Substitutions in an antibody Fv against a Micromonospora anti-sigma factor

The target was an anti-sigma factor from Micromonospora, possibly a single domain of it.

Target sequence: MIGTAAVLRDGTPAEPTVLASAPLAAYGSTPPTARGDARVLGSGELHLHVTNLPAVPGYYEVWLINPQNMEMFSVGVLGDGSDVLLPLPPNVDLGQYSVVDVSAEEFDNNTAHSGDSLLRGSLTG

Starting antibody Fv: VH: EVQLQQSGPELEKPGASVKISCMASGYDIVFDEANWVKQSNGKSLEWIGNIDFLFGSARYNQKFKDKATLTVDKSSSTAYMQLKSLTSEDSAVYYCARTYTDPYTNTTYEYWGQGTSVTVSS VL: DIVMTQSPATLSVTPGDRVSLSCRASQSVGSQLHWYQQKSHESPRLLIKYATQSVIPSRFSGSGSGSDFTLSINSVEPEDVGVYYCQNIYKRPYTFGSGTKLEIK

Folding the sequences together gives this model.
């Protein structure tokens, strides 16, 4: 067979750029089967994948924390799935807000971090 | 390599306070949790409480809630336990044990200090 | 509080023996149990984490889940003399058993 091989271009979207990532380890007494992976995407989102989180009476909340001065903000809550995309505020300094933490929170109108961390990791990029 | 160093032996009078230190080096304190354990008469072990280095948040065994105060200093990688209103029942060896979880292997390591003897005279 | 019951209190053995130490929790702790060795004049040392995970490749192994746990030593050596403790790590307070003293006769 002679001739030009046909090049098929598919319409697959380009994969988003990963600006930083962190493996998330079970923290404290969290069962060691719990784990996660966090990626900060160029699209302005945090992609979070988690497995085997222990059931909690309340909900799971995701935080970015500056370990130098302990400034932090909630990125959002985990829903039912094992993969979530959570929007980030614009212009987050990932060199400073470098700790990803997943906590167990109560439905009690207290928005502060409970101190009950389940998973934790450090972003590197 | 992780090395834990506790402060030295204490001899105190009833009613006094003592503060025991536990300093570590060689790992990232972001993942660090310090536990404190009392050993009486070289036998029974009692968990006093623990503290998260990142938040400085402590949890206590209810038996020790009015006896012990746990704090951390992140800049020196040091955990502290203060014992107040000392009585002869507080005479014991006190251990710190610090945990570290490697985020890449998800492996948890636990390191123990050498112990700090507290003697409360009668 | 979860009560951790260890038996026997003292175990006298001959080098080379295969031995088993028992730990029973007053309620289920799943796999969230640690085993420690404390030799004379030393601090405790973590041997087995999460019921079955050996910290150091050794003659020590852990088994069990729920409320009944066993620490096994497949061939006792003289340096194994000491006290062995189990600890609940499921729920605060993280209580210890009273220990099993292992000695060579």
């Amino acid at each position: 067979m002679i001739g030009t091989a046909a090049v098929l271009r598919d319409g697959t979207p380009a994969e988003p750029t990963v600006l930083a990532s962190a493996p998330l380890a079970a923290y404290g007494s969290t069962p060691p089967t719990a784990r996660g992976d966090a990626r900060v995407l160029g699209s302005g989102e945090l992609h979070l994948h988690v497995t085997n989180l222990p059931a909690v009476p309340g909900y799971y909340e995701v935080w970015l924390i500056n370990p130098q001065n302990m400034e932090m903000f909630s990125v959002g809550v985990l829903g039912d799935g094992s993969d979530v995309l959570l929007p980030l505020p614009p212009n987050v300094d990932l060199g400073q807000y470098s700790v990803v933490d997943v906590s167990a929170e109560e439905f009690d109108n207290n928005t502060a971090h409970s101190g009950d961390s389940l998973l934790r990791g450090s972003l590197t990029g | 390599e992780v090395q834990l160093q506790q402060s030295g032996p204490e001899l105190e009078k009833p009613g006094a306070s003592v503060k025991i230190s536990c300093m570590a080096s060689g790992y990232d304190i972001v993942f660090d949790e310090a536990n404190w354990v009392k050993q009486s008469n070289g036998k029974s072990l009692e968990w006093i409480g623990n503290i998260d280095f990142l938040f400085g948040s402590a949890r206590y065994n209810q038996k020790f809630k009015d006896k012990a105060t746990l704090t951390v200093d992140k800049s020196s990688s040091t955990a502290y336990m203060q014992l107040k209103s000392l009585t002869s029942e507080d005479s014991a060896v006190y251990y710190c044990a610090r945990t570290y979880t490697d985020p890449y292997t998800n492996t948890t390591y636990e390191y123990w200090g050498q112990g700090t003897s507290v003697t409360v005279s009668s | 509080d979860i009560v951790m019951t260890q038996s026997p209190a003292t175990l006298s053995v001959t080098p080379g023996d295969r031995v088993s130490l028992s730990c029973r929790a007053s309620q289920s702790v799943g796999s969230q149990l640690h085993w420690y060795q404390q030799k004379s004049h030393e601090s405790p040392r973590l041997l087995i984490k999460y019921a079955t995970q050996s910290v150091i490749p050794s003659r020590f192994s852990g088994s069990g889940s729920g409320s009944d746990f066993t620490l096994s030593i497949n061939s006792v050596e003289p340096e194994d003399v000491g006290v062995y403790y189990c600890q609940n790590i499921y729920k605060r307070p993280y209580t210890f058993g009273s220990g099993t003293k292992l000695e060579i006769k």

Every complex described here was modeled, and every binding outcome is a prediction from those models rather than a measurement.

We began with H:D32P in CDR-H1, which made a far poorer predicted binder. (H: and L: mark the antibody's heavy and light chains, unprefixed residues are the target's, and numbering is sequential along each chain.) H:Asp32 had made a backbone hydrogen bond to Tyr27, in a target loop. With proline, no reliable complex emerged. Proline lacks an amide hydrogen and restricts the backbone, so it may have disrupted that bond or the loop shape supporting it.

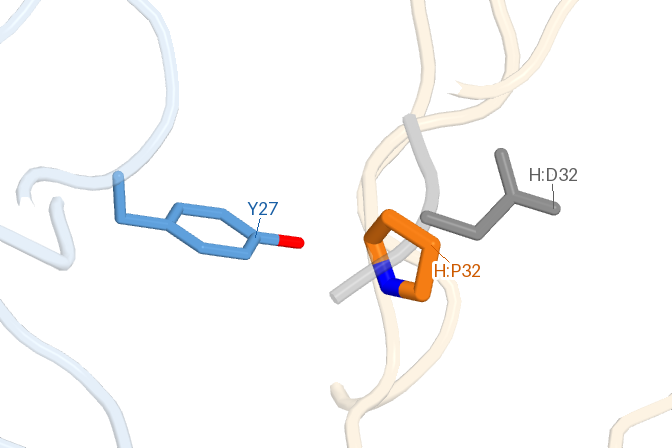
H:D32P beside target Tyr27, with the old side chain in gray, the new one in orange and the target in blue. Only one of the repeated predictions is pictured each time, with dashes for its possible hydrogen bonds; the discussion ignores those that don't recur across predictions.

Next came L:Y50R in CDR-L2, and predicted affinity was lower. L:Tyr50 had rested against Pro32. The arginine lay against Pro31 and Pro32 and hydrogen-bonded to the backbone of Ser29 and Thr30. So it made more contacts and still lost. Perhaps an aromatic ring suited the proline surface better than a flexible, charged chain that had to shed water to sit there.

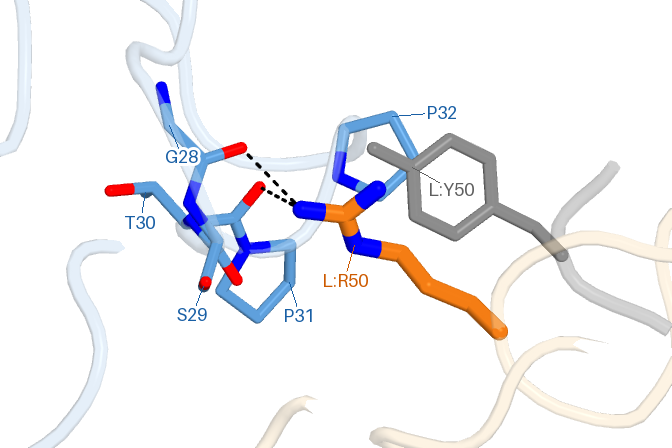
L:Y50R with the target stretch from Gly28 to Pro32.

In CDR-H2, H:D52N left predicted affinity about the same. H:Asp52 had formed a salt bridge with Arg120, while both touching and hydrogen-bonding to Tyr27. Asparagine kept the Tyr27 contacts and made hydrogen bonds to Ser117, Arg120 and the backbone of Gly115. That network apparently made up for the missing charge, but with no clear gain, aspartate stayed.

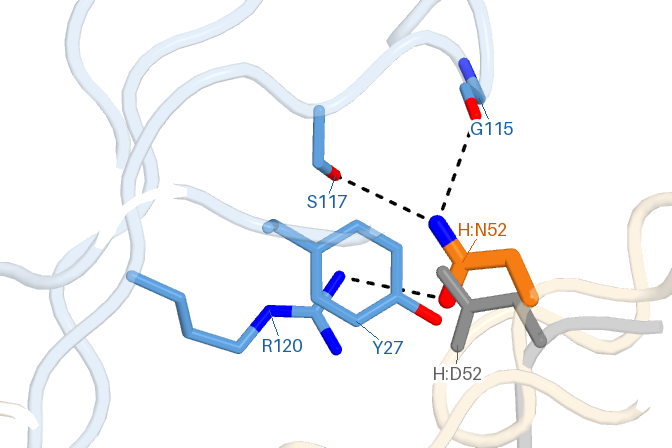
H:D52N among target Tyr27, Gly115, Ser117 and Arg120.

At the same position, H:D52W underperformed badly in silico. The aspartate's links to Tyr27 and Arg120 gave way to a model with no dependable binding pose. A bulky indole probably could not fit a polar site that had accepted two small side chains.

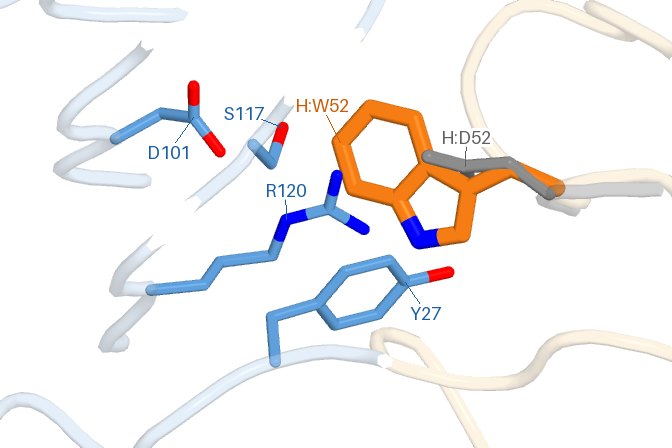
H:D52W laid onto the baseline's pose, with target Tyr27, Asp101, Ser117 and Arg120.

Two residues along, H:L54I was computed to be unfavorable. H:Leu54 had nestled against Pro67, Met70 and Arg120. Isoleucine kept the latter two but exchanged Pro67 for Ile65, and the framework residue H:Lys74 came to touch Met70. Since the two side chains are alike in size and greasiness, the likely issue was shape, as isoleucine branches closer to the backbone.

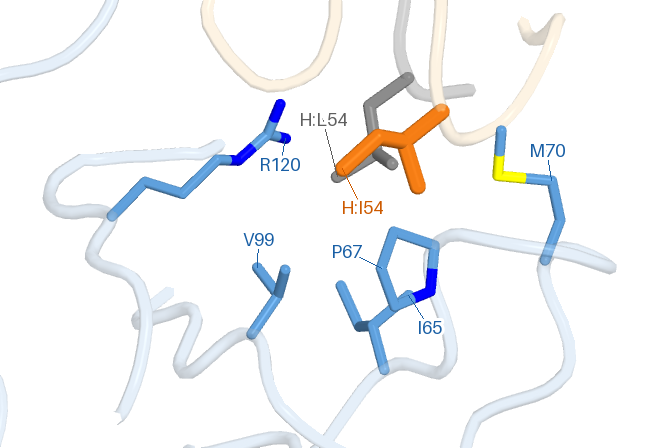
H:L54I with target Ile65, Pro67, Met70, Val99 and Arg120.

With H:L54E, predicted affinity was much lower, and the antibody could not be placed with confidence. One might have expected glutamate to pair with Arg120. But leucine had also covered Pro67 and Met70, and burying a carboxylate against those nonpolar residues was presumably too costly.

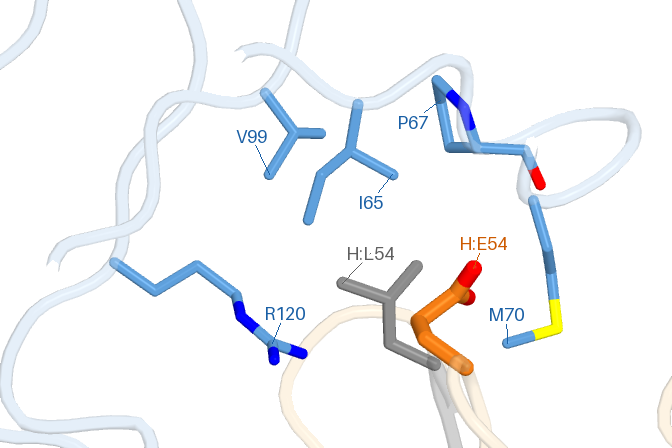
H:L54E near target Ile65, Pro67, Met70, Val99 and Arg120.

The substitution H:L54Y was predicted to be harmful. Tyrosine retained leucine's contacts with Pro67 and Met70 but not with Arg120. In CDR-H1, H:Phe31 picked up Val99, while H:Val30 lost its backbone hydrogen bond to Arg120. The larger ring seems to have shifted the neighboring loop and loosened the hold on that arginine.

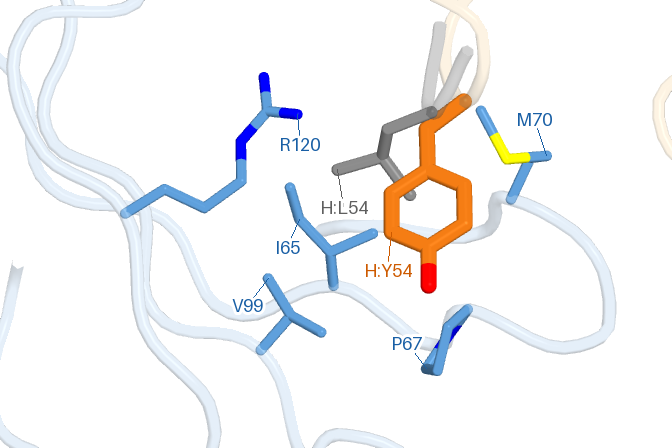
H:L54Y alongside target Ile65, Pro67, Met70, Val99 and Arg120.

Back in CDR-H1, H:D32E outperformed the baseline in silico. Glutamate preserved aspartate's backbone hydrogen bond to Tyr27. The differences lay elsewhere: H:Glu33 now leaned on Tyr27, and H:Thr101 left Ala25. Unlike proline, glutamate retained the amide hydrogen, and it may have let the loop settle better, though the contacts did not clearly explain the gain. This design became the baseline.

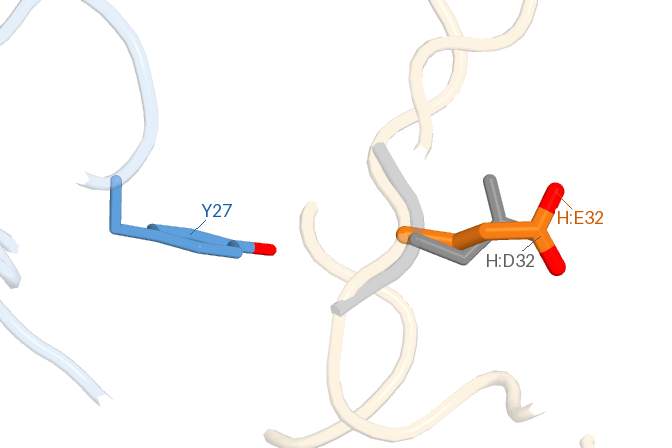
H:D32E next to target Tyr27.

On that background, H:L54K gave a much poorer predicted binder. Leucine's seat on Pro67, Met70 and Arg120 was not replaced by any credible pose. Repulsion from Arg120 may have contributed, but glutamate had also failed here, so the simpler inference was that this patch disliked either charge.

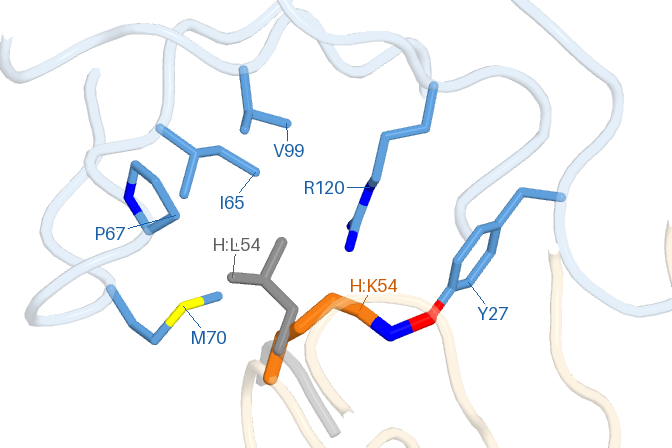
H:L54K with target Tyr27, Ile65, Pro67, Met70, Val99 and Arg120.

Next door, H:F55L was computed to be favorable. H:Phe55 had touched Ile65, Met70, Met72 and His113. Leucine touched only His113, and H:Glu33 lost its recent contact with Tyr27. The contacts alone could not account for this result, although the ring might have been crowded there. Leucine joined H:Glu32 in the baseline.

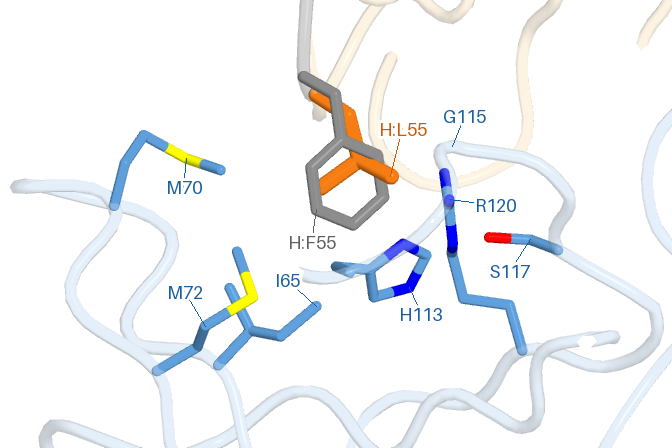
H:F55L with target Ile65, Met70, Met72, His113, Gly115, Ser117 and Arg120.

In CDR-L3, L:R92K was predicted to be harmless, though no real help. In the baseline, L:Arg92 had formed a salt bridge with Asp116, which lysine only grazed. Meanwhile H:Asn106 gained a hydrogen bond to the backbone of Ala26. Either the changes offset each other or the salt bridge was worth little. Arginine was retained.

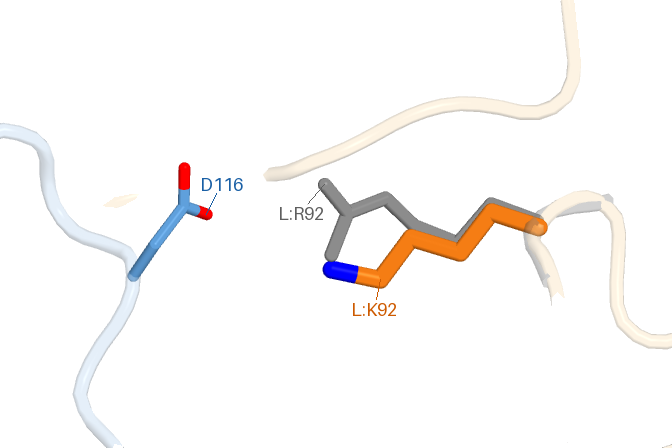
L:R92K and target Asp116.

Predicted affinity was lower with H:D52S. Serine kept the hydrogen bond to Tyr27, but lost aspartate's packing on that residue and its salt bridge to Arg120. New contacts elsewhere, H:Glu33 with Tyr27, H:Leu54 with Ile65 and H:Leu55 with Met70, did not compensate. Recall that asparagine had still reached Arg120 and had been tolerated. Serine was probably too short to engage both partners.

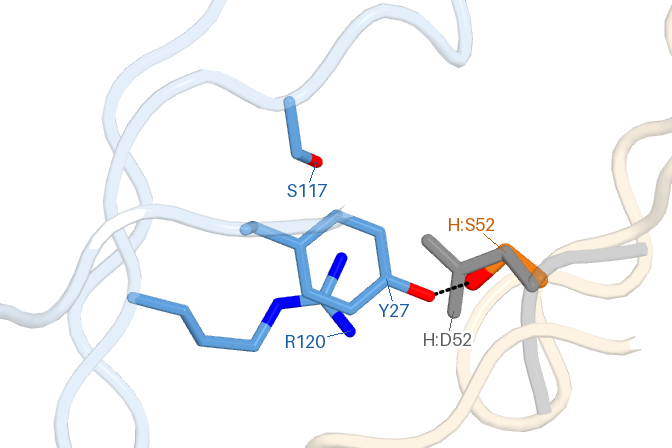
H:D52S with target Tyr27, Ser117 and Arg120.

In CDR-H1, H:F31W underperformed in silico. H:Phe31 had lain across Arg120 and Gly121 on a target strand. Tryptophan held only Arg120, although H:Thr101 gained a hydrogen bond to the backbone of Ala26. Glycine leaves a flat surface that a ring can approach closely, and the larger indole may have fitted it less well.

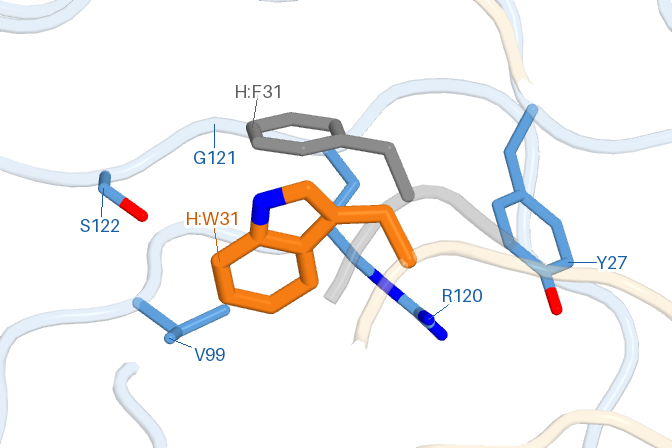
H:F31W with target Tyr27, Val99, Arg120, Gly121 and Ser122.

In CDR-H3, H:T101Y was predicted to be helpful. The contact listed for threonine had been with Ala25, whereas tyrosine reached Tyr27 and Gly28. Around it, H:Pro103 took up Ala25, H:Glu33 returned to Tyr27 and H:Phe31 extended to Ser122. In exchange, H:Val30 stopped packing against Arg120 and L:Tyr94 lost its hydrogen bond to Ser29. The aromatic ring plausibly covered this target loop better than a short threonine could, and it was carried forward.

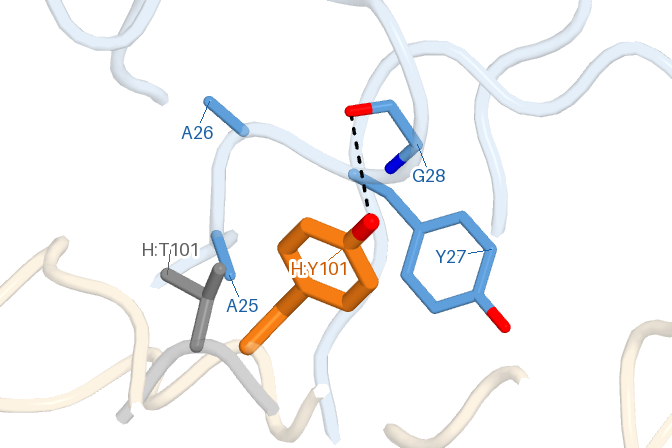
H:T101Y with target Ala25, Ala26, Tyr27 and Gly28.

The best design overall combined H:D32E, H:F55L and H:T101Y. It was a far better predicted binder than the starting antibody, with a confidently modeled interface.

Final antibody Fv: VH: EVQLQQSGPELEKPGASVKISCMASGYDIVFEEANWVKQSNGKSLEWIGNIDFLLGSARYNQKFKDKATLTVDKSSSTAYMQLKSLTSEDSAVYYCARTYYDPYTNTTYEYWGQGTSVTVSS VL: DIVMTQSPATLSVTPGDRVSLSCRASQSVGSQLHWYQQKSHESPRLLIKYATQSVIPSRFSGSGSGSDFTLSINSVEPEDVGVYYCQNIYKRPYTFGSGTKLEIK

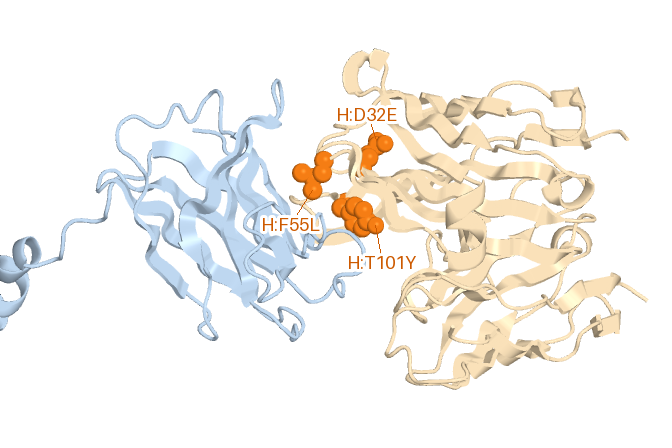
The whole final complex, with the target in pale blue, the binder in pale orange and the side chains that differ from the start as orange spheres.

So what did this target want? The predictions favored a firm hold on Tyr27 and Arg120. Around Tyr27, that meant glutamate at H:32, with its backbone hydrogen bond intact, and tyrosine at H:101. At H:52, it meant aspartate or asparagine, compact and polar enough to engage both residues. Phenylalanine was preferred at H:31 over the Arg120 strand, leucine at H:54 against Pro67 and Met70, and tyrosine at L:50 against Pro32. Leucine also did better than phenylalanine at H:55, where it lay against Gly115 in the final model. H:Arg59, H:Pro103, H:Tyr104 and H:Asn106 made further contacts but went untested.

The predictions argued most strongly against proline at H:32, tryptophan at H:52 and either charge at H:54. They also disfavored serine at H:52, isoleucine or tyrosine at H:54, tryptophan at H:31 and arginine at L:50. Extra contacts alone were a poor guide to which side chain the models preferred.